Side-chain replacements in a nanobody against a Pab87-related domain

The target is the Peptidase S12 Pab87-related C-terminal domain-containing protein of a Verrucomicrobiota bacterium.

Target sequence, possibly a single domain of the protein: MFGQKLRARYHITDTWLRRDGNWQIVASQAHRYYEDPAVGKADPNKFADFIGTYELASGQTRAVLSEGDTLFVERNGKKDQLLPETSDLFFRKGVEGRILFRYDKDGKVDALIDRRNNEDVVWRKKS

Starting nanobody sequence: EVQLLESGGGLVQPGGSLRLSCAASGRTFSTYAIGWFRQAPGKGREFVATIYSSGKYTYYGDSVKGRFTISRDNSKNTAYLQMNSLRAEDTAVYYCAAAKIQSPYIKTENEYDYWGQGTQVTVSS

Here is the predicted structure of the unmutated complex.
């Protein structure tokens, strides 16, 4: 269901020396970096489906709320904007990871999936 | 940024029905959640019902669930409260309210940014 993988990106710097008239690579360095995905197209008509309180088994909660065509996640009184990658898949600016809204068989949102690194954490929708 | 005007209040016998309207002026009605609250004399405001901007999701206070129905027509910038099976305890001033932020906390009056003047509903033999 979570159809996209997080990708690491690298800048590679190669050091070259001339030996016997030829250039040779003598060192290569890679630096991992994060870039946000391109902002995709939201469907604001879906935002009402996403609004709710979501909970982990531990009892931690977060809320999803909207204002106009903008979606937010709120935790401990702090709101972070959710930018769309697709109509169901979102990210926070500068934060590596994704938030995917999951639908049940009746077409209602029943959870959000917080994907970071190699791990999906399921937050179940309470109300 | 939006002005709300309630109408449709009046005197009705127990068991009767009324339909309240909330007319909005402004371009942003279609993006706001619309709620109804009521206030009986000497009491605080009580949550009655809310409808999200899409019209797809509705929420009701426990005292009115099953008897009242909230709806909206975004093309007319109007929300409605159909009140059936009215009881004496439904007597109150009914207020329409609008929230810019649609949130899971819509039963709390502090979530609403704009308020109408109210319309009196009296249920009495």
């Amino acid at each position: 269901m979570f159809g996209q993988k997080l990708r690491a990106r690298y800048h590679i710097t190669d050091t070259w020396l001339r030996r016997d008239g030829n250039w040779q690579i003598v060192a290569s360095q890679a630096h991992r970096y994060y870039e946000d995905p391109a902002v995709g197209k939201a469907d604001p008509n879906k935002f009402a489906d996403f609004i709710g309180t979501y909970e982990l088994a531990s009892g931690q909660t977060r809320a999803v709320l909207s204002e106009g065509d903008t979606l937010f996640v709120e935790r401990n009184g702090k709101k972070d904007q959710l930018l769309p990658e697709t109509s169901d898949l979102f990210f926070r600016k500068g934060v590596e990871g994704r938030i995917l809204f999951r639908y049940d068989k009746d077409g209602k949102v029943d959870a959000l999936i917080d994907r970071r690194n190699n791990e999906d954490v399921v937050w179940r929708k309470k109300s | 940024e939006v002005q709300l005007l309630e109408s449709g209040g009046g005197l009705v016998q127990p068991g009767g029905s009324l339909r309240l309207s909330c007319a909005a002026s402004g371009r942003t009605f279609s993006t706001y959640a619309i709620g109804w609250f009521r206030q009986a004399p000497g009491k605080g405001r009580e949550f009655v019902a809310t409808i999200y901007s899409s019209g797809k999701y509705t929420y009701y206070g426990d005292s009115v669930k099953g008897r009242f129905t909230i709806s909206r027509d975004n093309s007319k910038n109007t929300a409605y409260l159909q009140m059936n099976s009215l009881r004496a305890e439904d007597t109150a001033v009914y207020y329409c309210a609008a929230a810019k932020i649609q949130s899971p906390y819509i039963k709390t009056e502090n979530e609403y940014d704009y308020w109408g003047q109210g319309t009196q509903v009296t249920v009495s033999s």

All structures and all effects of sequence changes are inferred from computational predictions, and none is measured.

The first mutant makes two replacements, K56H and K100R, in the starting nanobody, our initial reference. The binder's Lys56, in CDR2, forms a salt bridge with target Asp49, while its Lys100, in CDR3, only grazes target Ser66, Glu67 and Gly68. Against the reference, predicted binding is weaker. Arg100 gains a salt bridge with Glu67, but His56 has no stable partner. Histidine is shorter than lysine and mostly uncharged, and the lost bridge probably outweighs the new one. Neither replacement is kept.

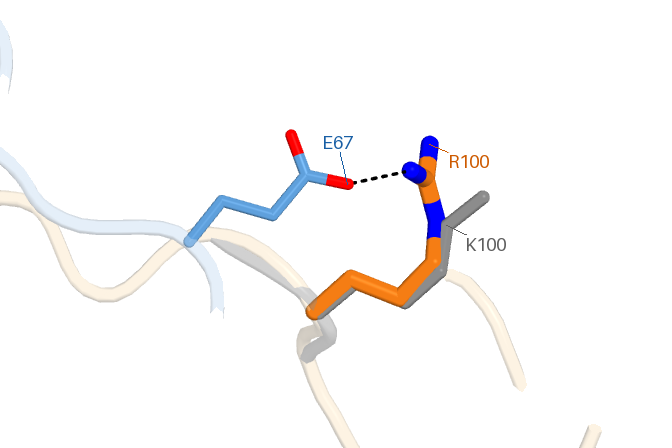
K100R beside target Glu67, with the old side chain in gray, the new one in orange and the target in blue. Only one of the repeated predictions is pictured each time, with dashes for its possible hydrogen bonds; the description keeps to bonds found in a majority of the models.

Next come A99G, P104R and Y105N. The binder's Ala99 has no lasting target contact, its Pro104 rests on target Gly52 and Ala63, and its Tyr105 also meets Ala63. With these replacements, predicted affinity falls sharply, and the reference stays. The mutant cannot be placed reliably on the target, so any explanation is tentative, but a long, charged arginine may fit poorly where proline lay against small residues.

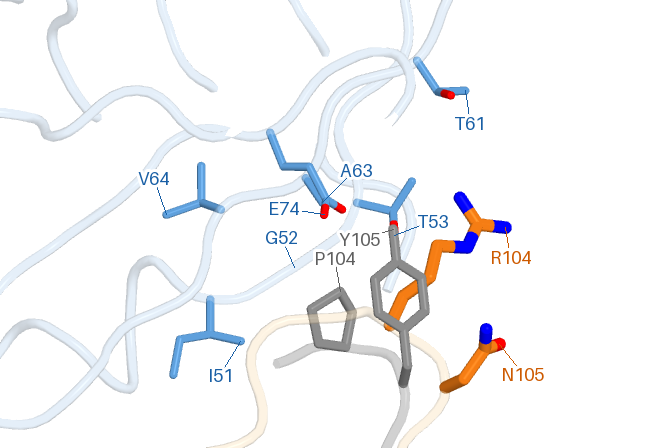
P104R and Y105N, overlaid on the reference pose, near target Gly52, Ala63 and Glu74.

Now consider Y52F, I101M and Q102P. The binder's Tyr52 lies against target Ala48 and Ile51, its Ile101 against target Leu65 and Glu67, and its Gln102 shares a backbone hydrogen bond with target Ser66. As a result of the replacements, much predicted affinity is lost, and they are dropped. No dependable complex emerges. Proline lacks an amide hydrogen and restricts the backbone, so it could disrupt the pairing with Ser66, though the other changes may contribute.

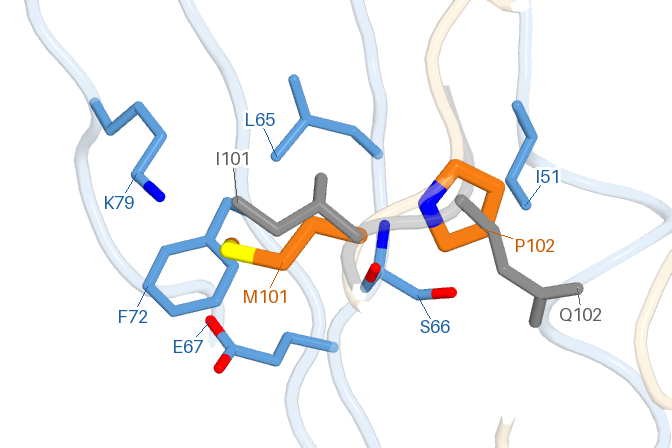
I101M and Q102P, overlaid on the reference pose, near target Leu65, Ser66 and Glu67.

The following mutant combines S54K, K100R and Y105R. In the reference, binder Ser54 brushes target Ala48, Lys100 skims the target around Glu67, and Tyr105 leans on target Ala63. This variant looks like a better binder in the prediction and becomes the reference. Arg100 and Arg105 form salt bridges with target Glu67 and Glu74, respectively, while Lys54 lightly touches target Pro44 and Asn45. Pairing with the two acids is a plausible source of the gain.

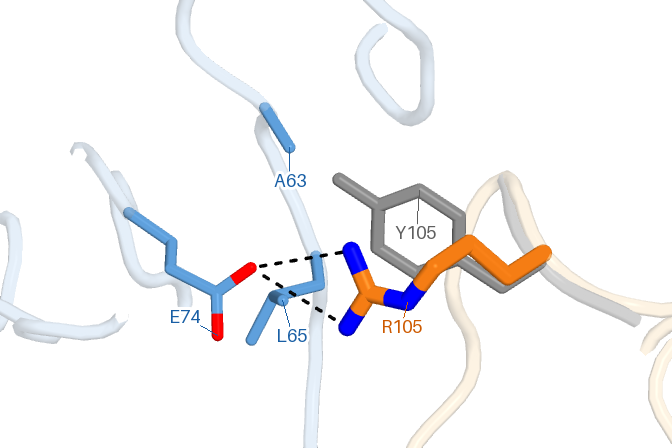
Y105R with target Ala63, Leu65 and Glu74.

Two changes are made to this reference, I101W and S103T. The binder's Ile101 and Ser103 both touch target Leu65, and Ile101 also reaches target Glu67. The predicted outcome for binding is an improvement, and both are carried forward. Trp101 spreads across target Leu65, Ser66, Glu67, Phe72 and Lys79, while Thr103 stays on Leu65. Elsewhere, binder Lys54 gains a salt bridge with target Asp69, and binder Pro104 meets target Ile51. The broad indole ring probably helps by burying more surface, although it is not tested alone.

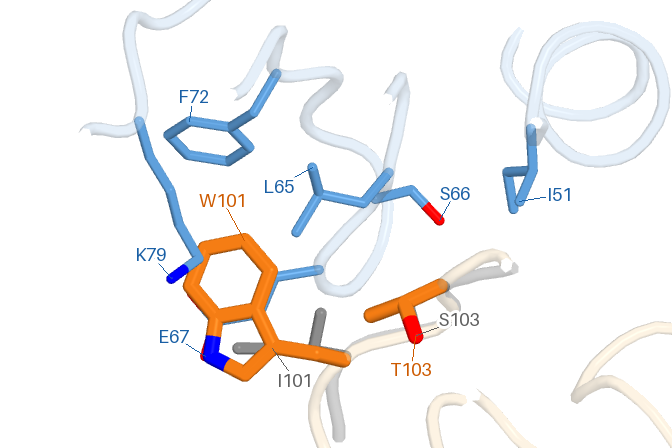
I101W and S103T with target Leu65, Glu67, Phe72 and Lys79.

K56N, Y57E and R100E alter binder residues that face acids. Lys56 pairs with target Asp49, Tyr57 hydrogen-bonds to that aspartate and covers it and target Ala48, and Arg100 pairs with target Glu67. Compared with the reference, modelled binding is far weaker, and the mutant is discarded. Its position on the target is uncertain, but repulsion is a reasonable inference, since positive charges are removed and negative ones added opposite an acidic surface.

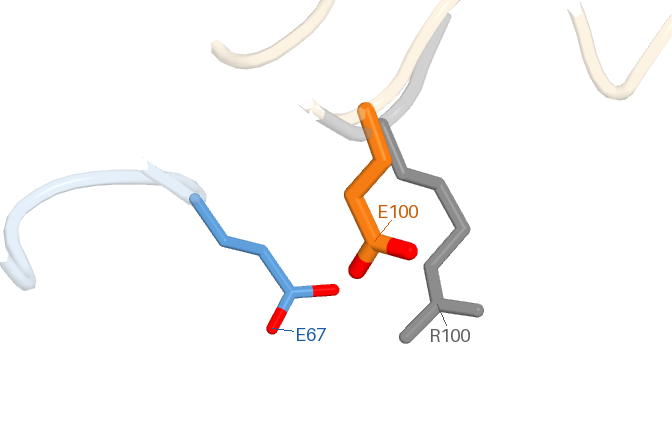
R100E, overlaid on the reference pose, beside target Glu67.

Another mutant carries T31N, T103S and T108N. The binder's Thr31, in CDR1, just reaches target Gly68, its Thr103 sits on target Leu65, and its Thr108 has no regular partner. With these replacements, predicted affinity stays about where it was, so the reference is retained. Asn31 settles against Gly68, Ser103 keeps Leu65, and Asn108 stays unengaged, while binder Pro104 loses target Ile51. These small shifts may cancel or simply matter little.

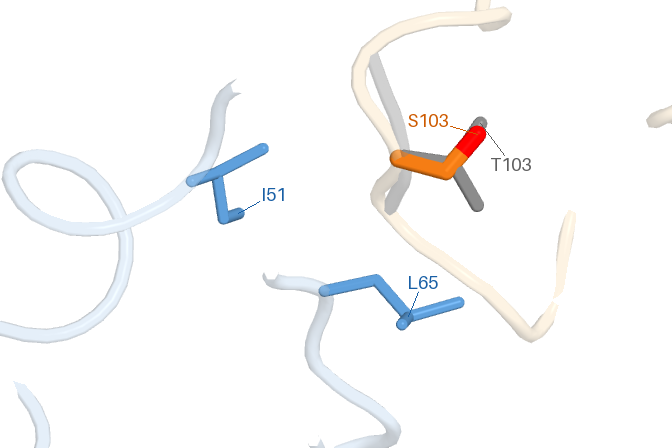
T103S with target Ile51 and Leu65.

Next are K54S, R100K and P104A. The binder's Lys54 touches target Asn45 and pairs with Asp69, its Arg100 pairs with target Glu67, and its Pro104 nestles against target Ile51, Gly52 and Ala63. As a result of the changes, a great deal of computed affinity is lost, and none is kept. With no trustworthy arrangement to inspect, this mutant alone cannot separate the loss of salt bridges from the loss of the proline ring.

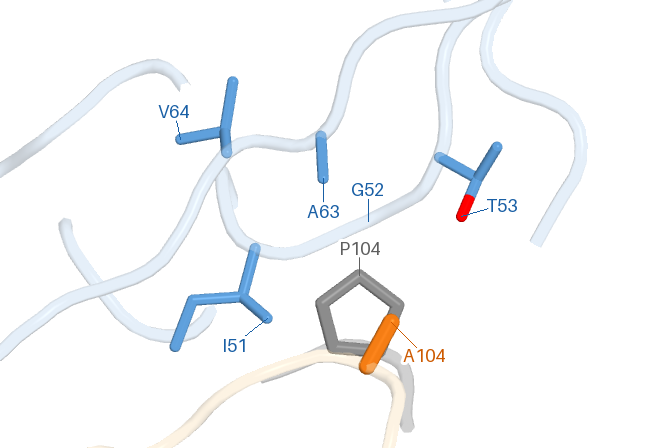
P104A, overlaid on the reference pose, near target Ile51, Gly52 and Ala63.

Y52F, R100P and R105Y replace the binder tyrosine lying on target Ala48 and Ile51 and the arginines paired with target Glu67 and Glu74. The modelled variant looks like a much worse binder than the reference and is set aside. It finds no convincing binding position. Removing both arginines probably costs charge complementarity, and proline may distort CDR3. Y52F has again appeared only alongside a new proline, so its own effect is unknown.

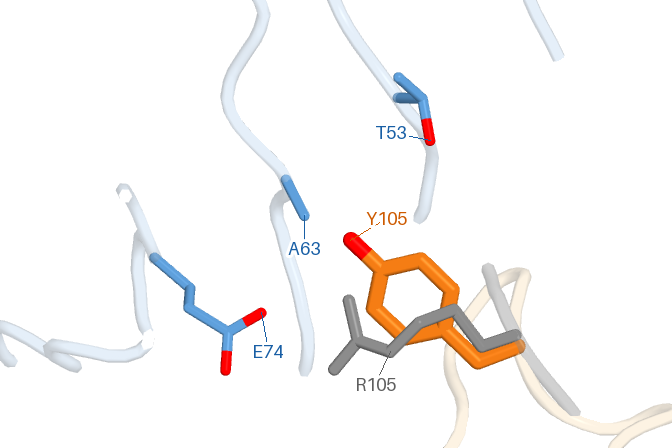
R105Y, overlaid on the reference pose, near target Thr53, Ala63 and Glu74.

The binder next receives T31A and Y57F. Its Thr31 grazes target Gly68, and its Tyr57 lies over target Ala48 and Asp49, hydrogen-bonding to the latter. The predicted outcome is a decline, so the reference stands. Ala31 still grazes Gly68, and Phe57 preserves the ring contacts but has no hydroxyl for the hydrogen bond. That missing bond is the likeliest cause, though binder Lys54 also slips away from target Asn45.

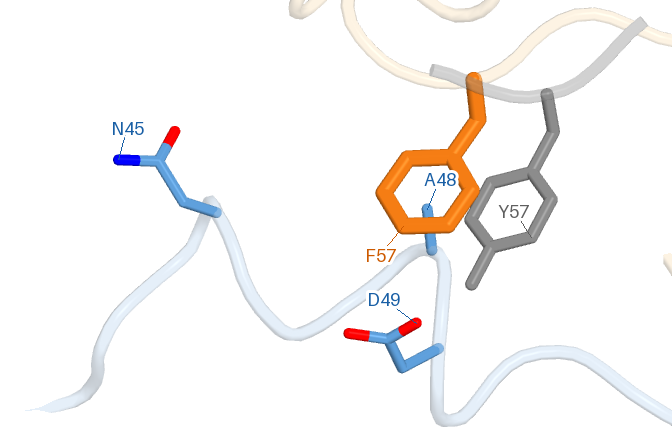
Y57F with target Asn45, Ala48 and Asp49.

R100Y and P104V change the binder arginine paired with target Glu67 and the proline seated on target Ile51, Gly52 and Ala63. Relative to the reference, expected binding is far weaker, and both are rejected. The complex is too uncertain to show new contacts. Tyrosine cannot form a salt bridge, and valine does not constrain a backbone as proline does, so either could be responsible.

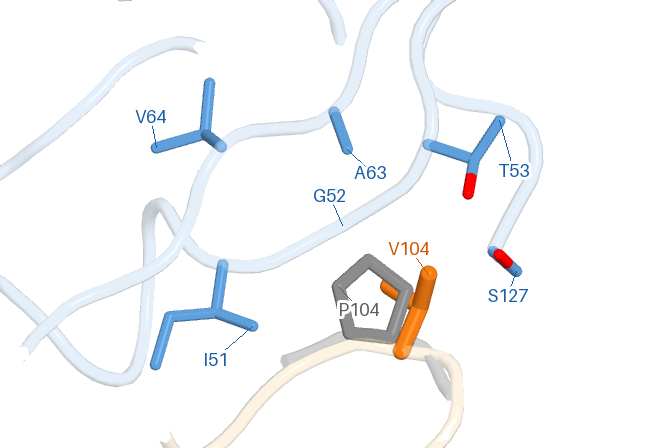
P104V, overlaid on the reference pose, near target Ile51, Gly52 and Ala63.

In K56T with P104F, the binder exchanges the lysine that pairs with target Asp49 and the proline over target Ile51, Gly52 and Ala63. With this pair, predicted affinity falls steeply, leaving the reference unchanged. No reliable binding geometry is found. Threonine is short and neutral, a poor substitute opposite Asp49, and a phenyl ring may be too bulky for the proline's place.

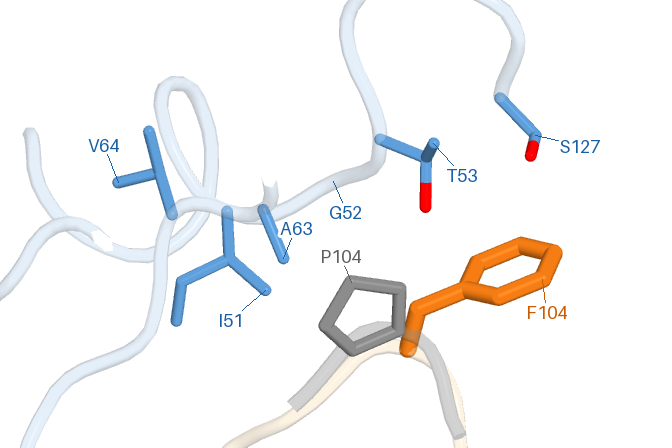
P104F with target Ile51, Gly52, Ala63 and Ser127.

Q102N, T103F and P104T alter consecutive CDR3 residues. Gln102 has its backbone pairing and a further hydrogen bond with target Ser66, Thr103 touches target Leu65, and Pro104 covers the patch around target Gly52. As a result of the replacements, much of the predicted affinity is lost, and they are abandoned. The mutant's placement is unresolved. This stretch runs close along a target strand and may tolerate little change in shape.

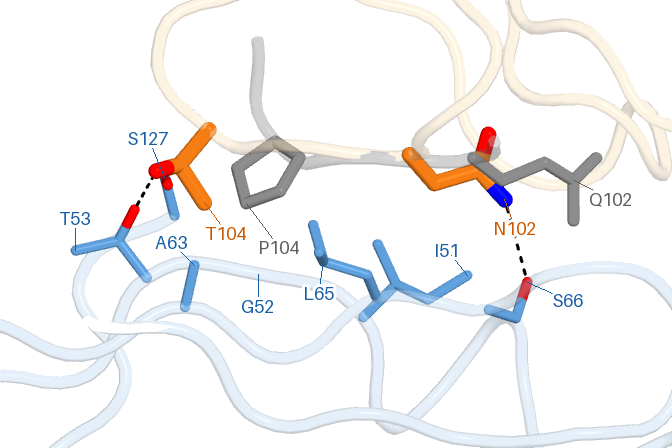
P104T and Q102N with target Gly52, Ala63, Leu65 and Ser66.

Now take T31S, P104I and R105K. The binder's Thr31 brushes target Gly68, its Pro104 rests on target Ile51, Gly52 and Ala63, and its Arg105 bridges to target Glu74. In the prediction, this variant looks like a far worse binder, and it is not kept. Ser31 behaves much as threonine does, but Ile104 touches target Ser127 instead of the proline's patch, Lys105 holds no stable contact, and binder Lys54 loses target Asn45. Isoleucine may displace the loop, or lysine may reach Glu74 less well.

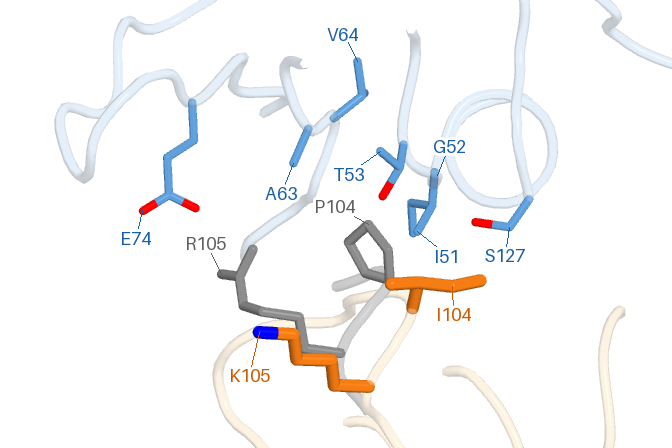
P104I and R105K with target Gly52, Ala63, Glu74 and Ser127.

T31N and T108N are then made as a pair. The binder's Thr31 only skims target Gly68, and its Thr108 has no persistent contact. The computed outcome for binding is essentially no change, and the reference stays. Asn31 again sits closer against Gly68, without evident benefit, and Asn108 remains free. The earlier mutant that also included T103S fares similarly, suggesting that serine and threonine serve about equally at binder position 103.

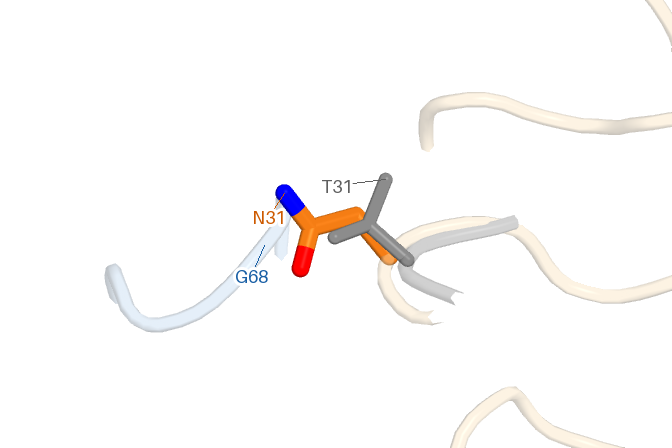
T31N beside target Gly68.

K54S and R100K restore two starting residues, replacing the lysine that meets target Asn45 and Asp69 and the arginine paired with target Glu67. Against the reference, predicted binding is weaker, so neither is adopted. Both salt bridges give way to glancing contacts, and binder Pro104 loses target Ile51. Lys100 is still positive, so arginine's reach and broad charged group may be what Glu67 needs. The drop is much larger when P104A accompanies this same pair, which points to a contribution from the proline itself.

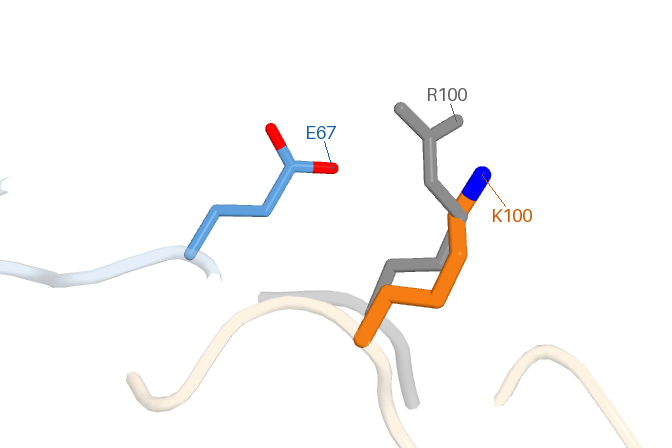
R100K beside target Glu67.

A further mutant joins T31N, A33P and T103S. The binder's Thr31 lightly touches target Gly68, its Ala33 has no steady partner, and its Thr103 lies on target Leu65. With these replacements, predicted affinity rises, and the mutant becomes the reference. Asn31 rests on Gly68, Ser103 keeps Leu65, and binder Arg100 lies more snugly against target Glu67. However, binder Lys54 loses target Asn45, Pro104 loses target Ile51, and Gln102 loses its extra hydrogen bond to target Ser66. The contacts do not explain the gain. Pro33 makes no stable target contact but may stiffen CDR1, a tentative reading since A33P is never tested alone.

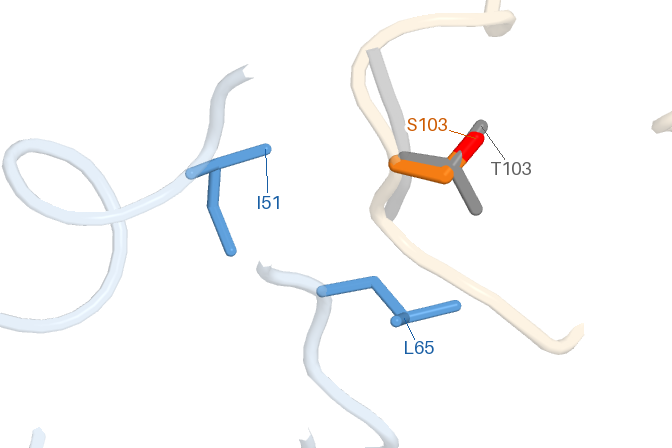
T103S near target Ile51 and Leu65.

This last mutant is the best design overall, with a confidently modelled interface and far better predicted binding than the start. It carries T31N, A33P, S54K, K100R, I101W and Y105R, with position 103 back at serine.

Final sequence: EVQLLESGGGLVQPGGSLRLSCAASGRTFSNYPIGWFRQAPGKGREFVATIYSKGKYTYYGDSVKGRFTISRDNSKNTAYLQMNSLRAEDTAVYYCAAARWQSPRIKTENEYDYWGQGTQVTVSS

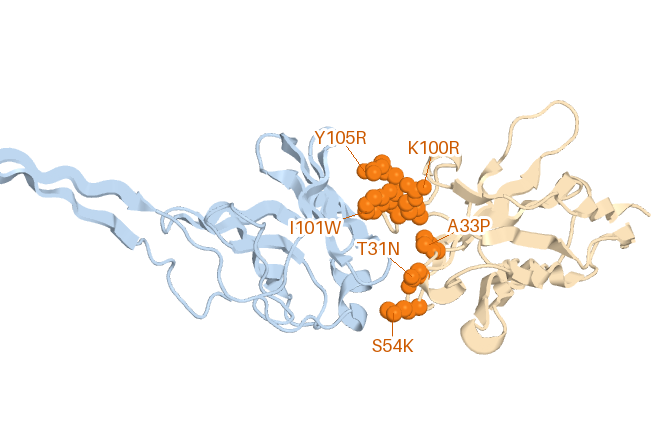
The whole final complex, with the target in pale blue, the binder in pale orange and side chains that differ from the start as orange spheres.

For this target, the predictions favor a binder whose CDR2 and CDR3 meet acidic residues with long, positive side chains: Lys54 toward target Asp69, Lys56 toward target Asp49, Arg100 against target Glu67 and Arg105 toward target Glu74. They also favor aromatic cover, with binder Trp101 across the target surface around Leu65 and Phe72, and binder Tyr57 offering its hydroxyl to Asp49. Binder Tyr52 remains over target Ala48 and Ile51. Most of these preferences rest on combined replacements, so individual shares are uncertain.

Along the target's strands, the predictions favor keeping the shape of CDR3, with the backbone of Gln102 paired to target Ser66, a small serine or threonine at 103, and Pro104 against target Gly52 and Ala63. Every mutant lacking that proline is predicted to bind far more weakly. They also argue against placing acids opposite the target's acids, removing the binder's salt-bridge partners, and introducing proline at binder position 100 or 102.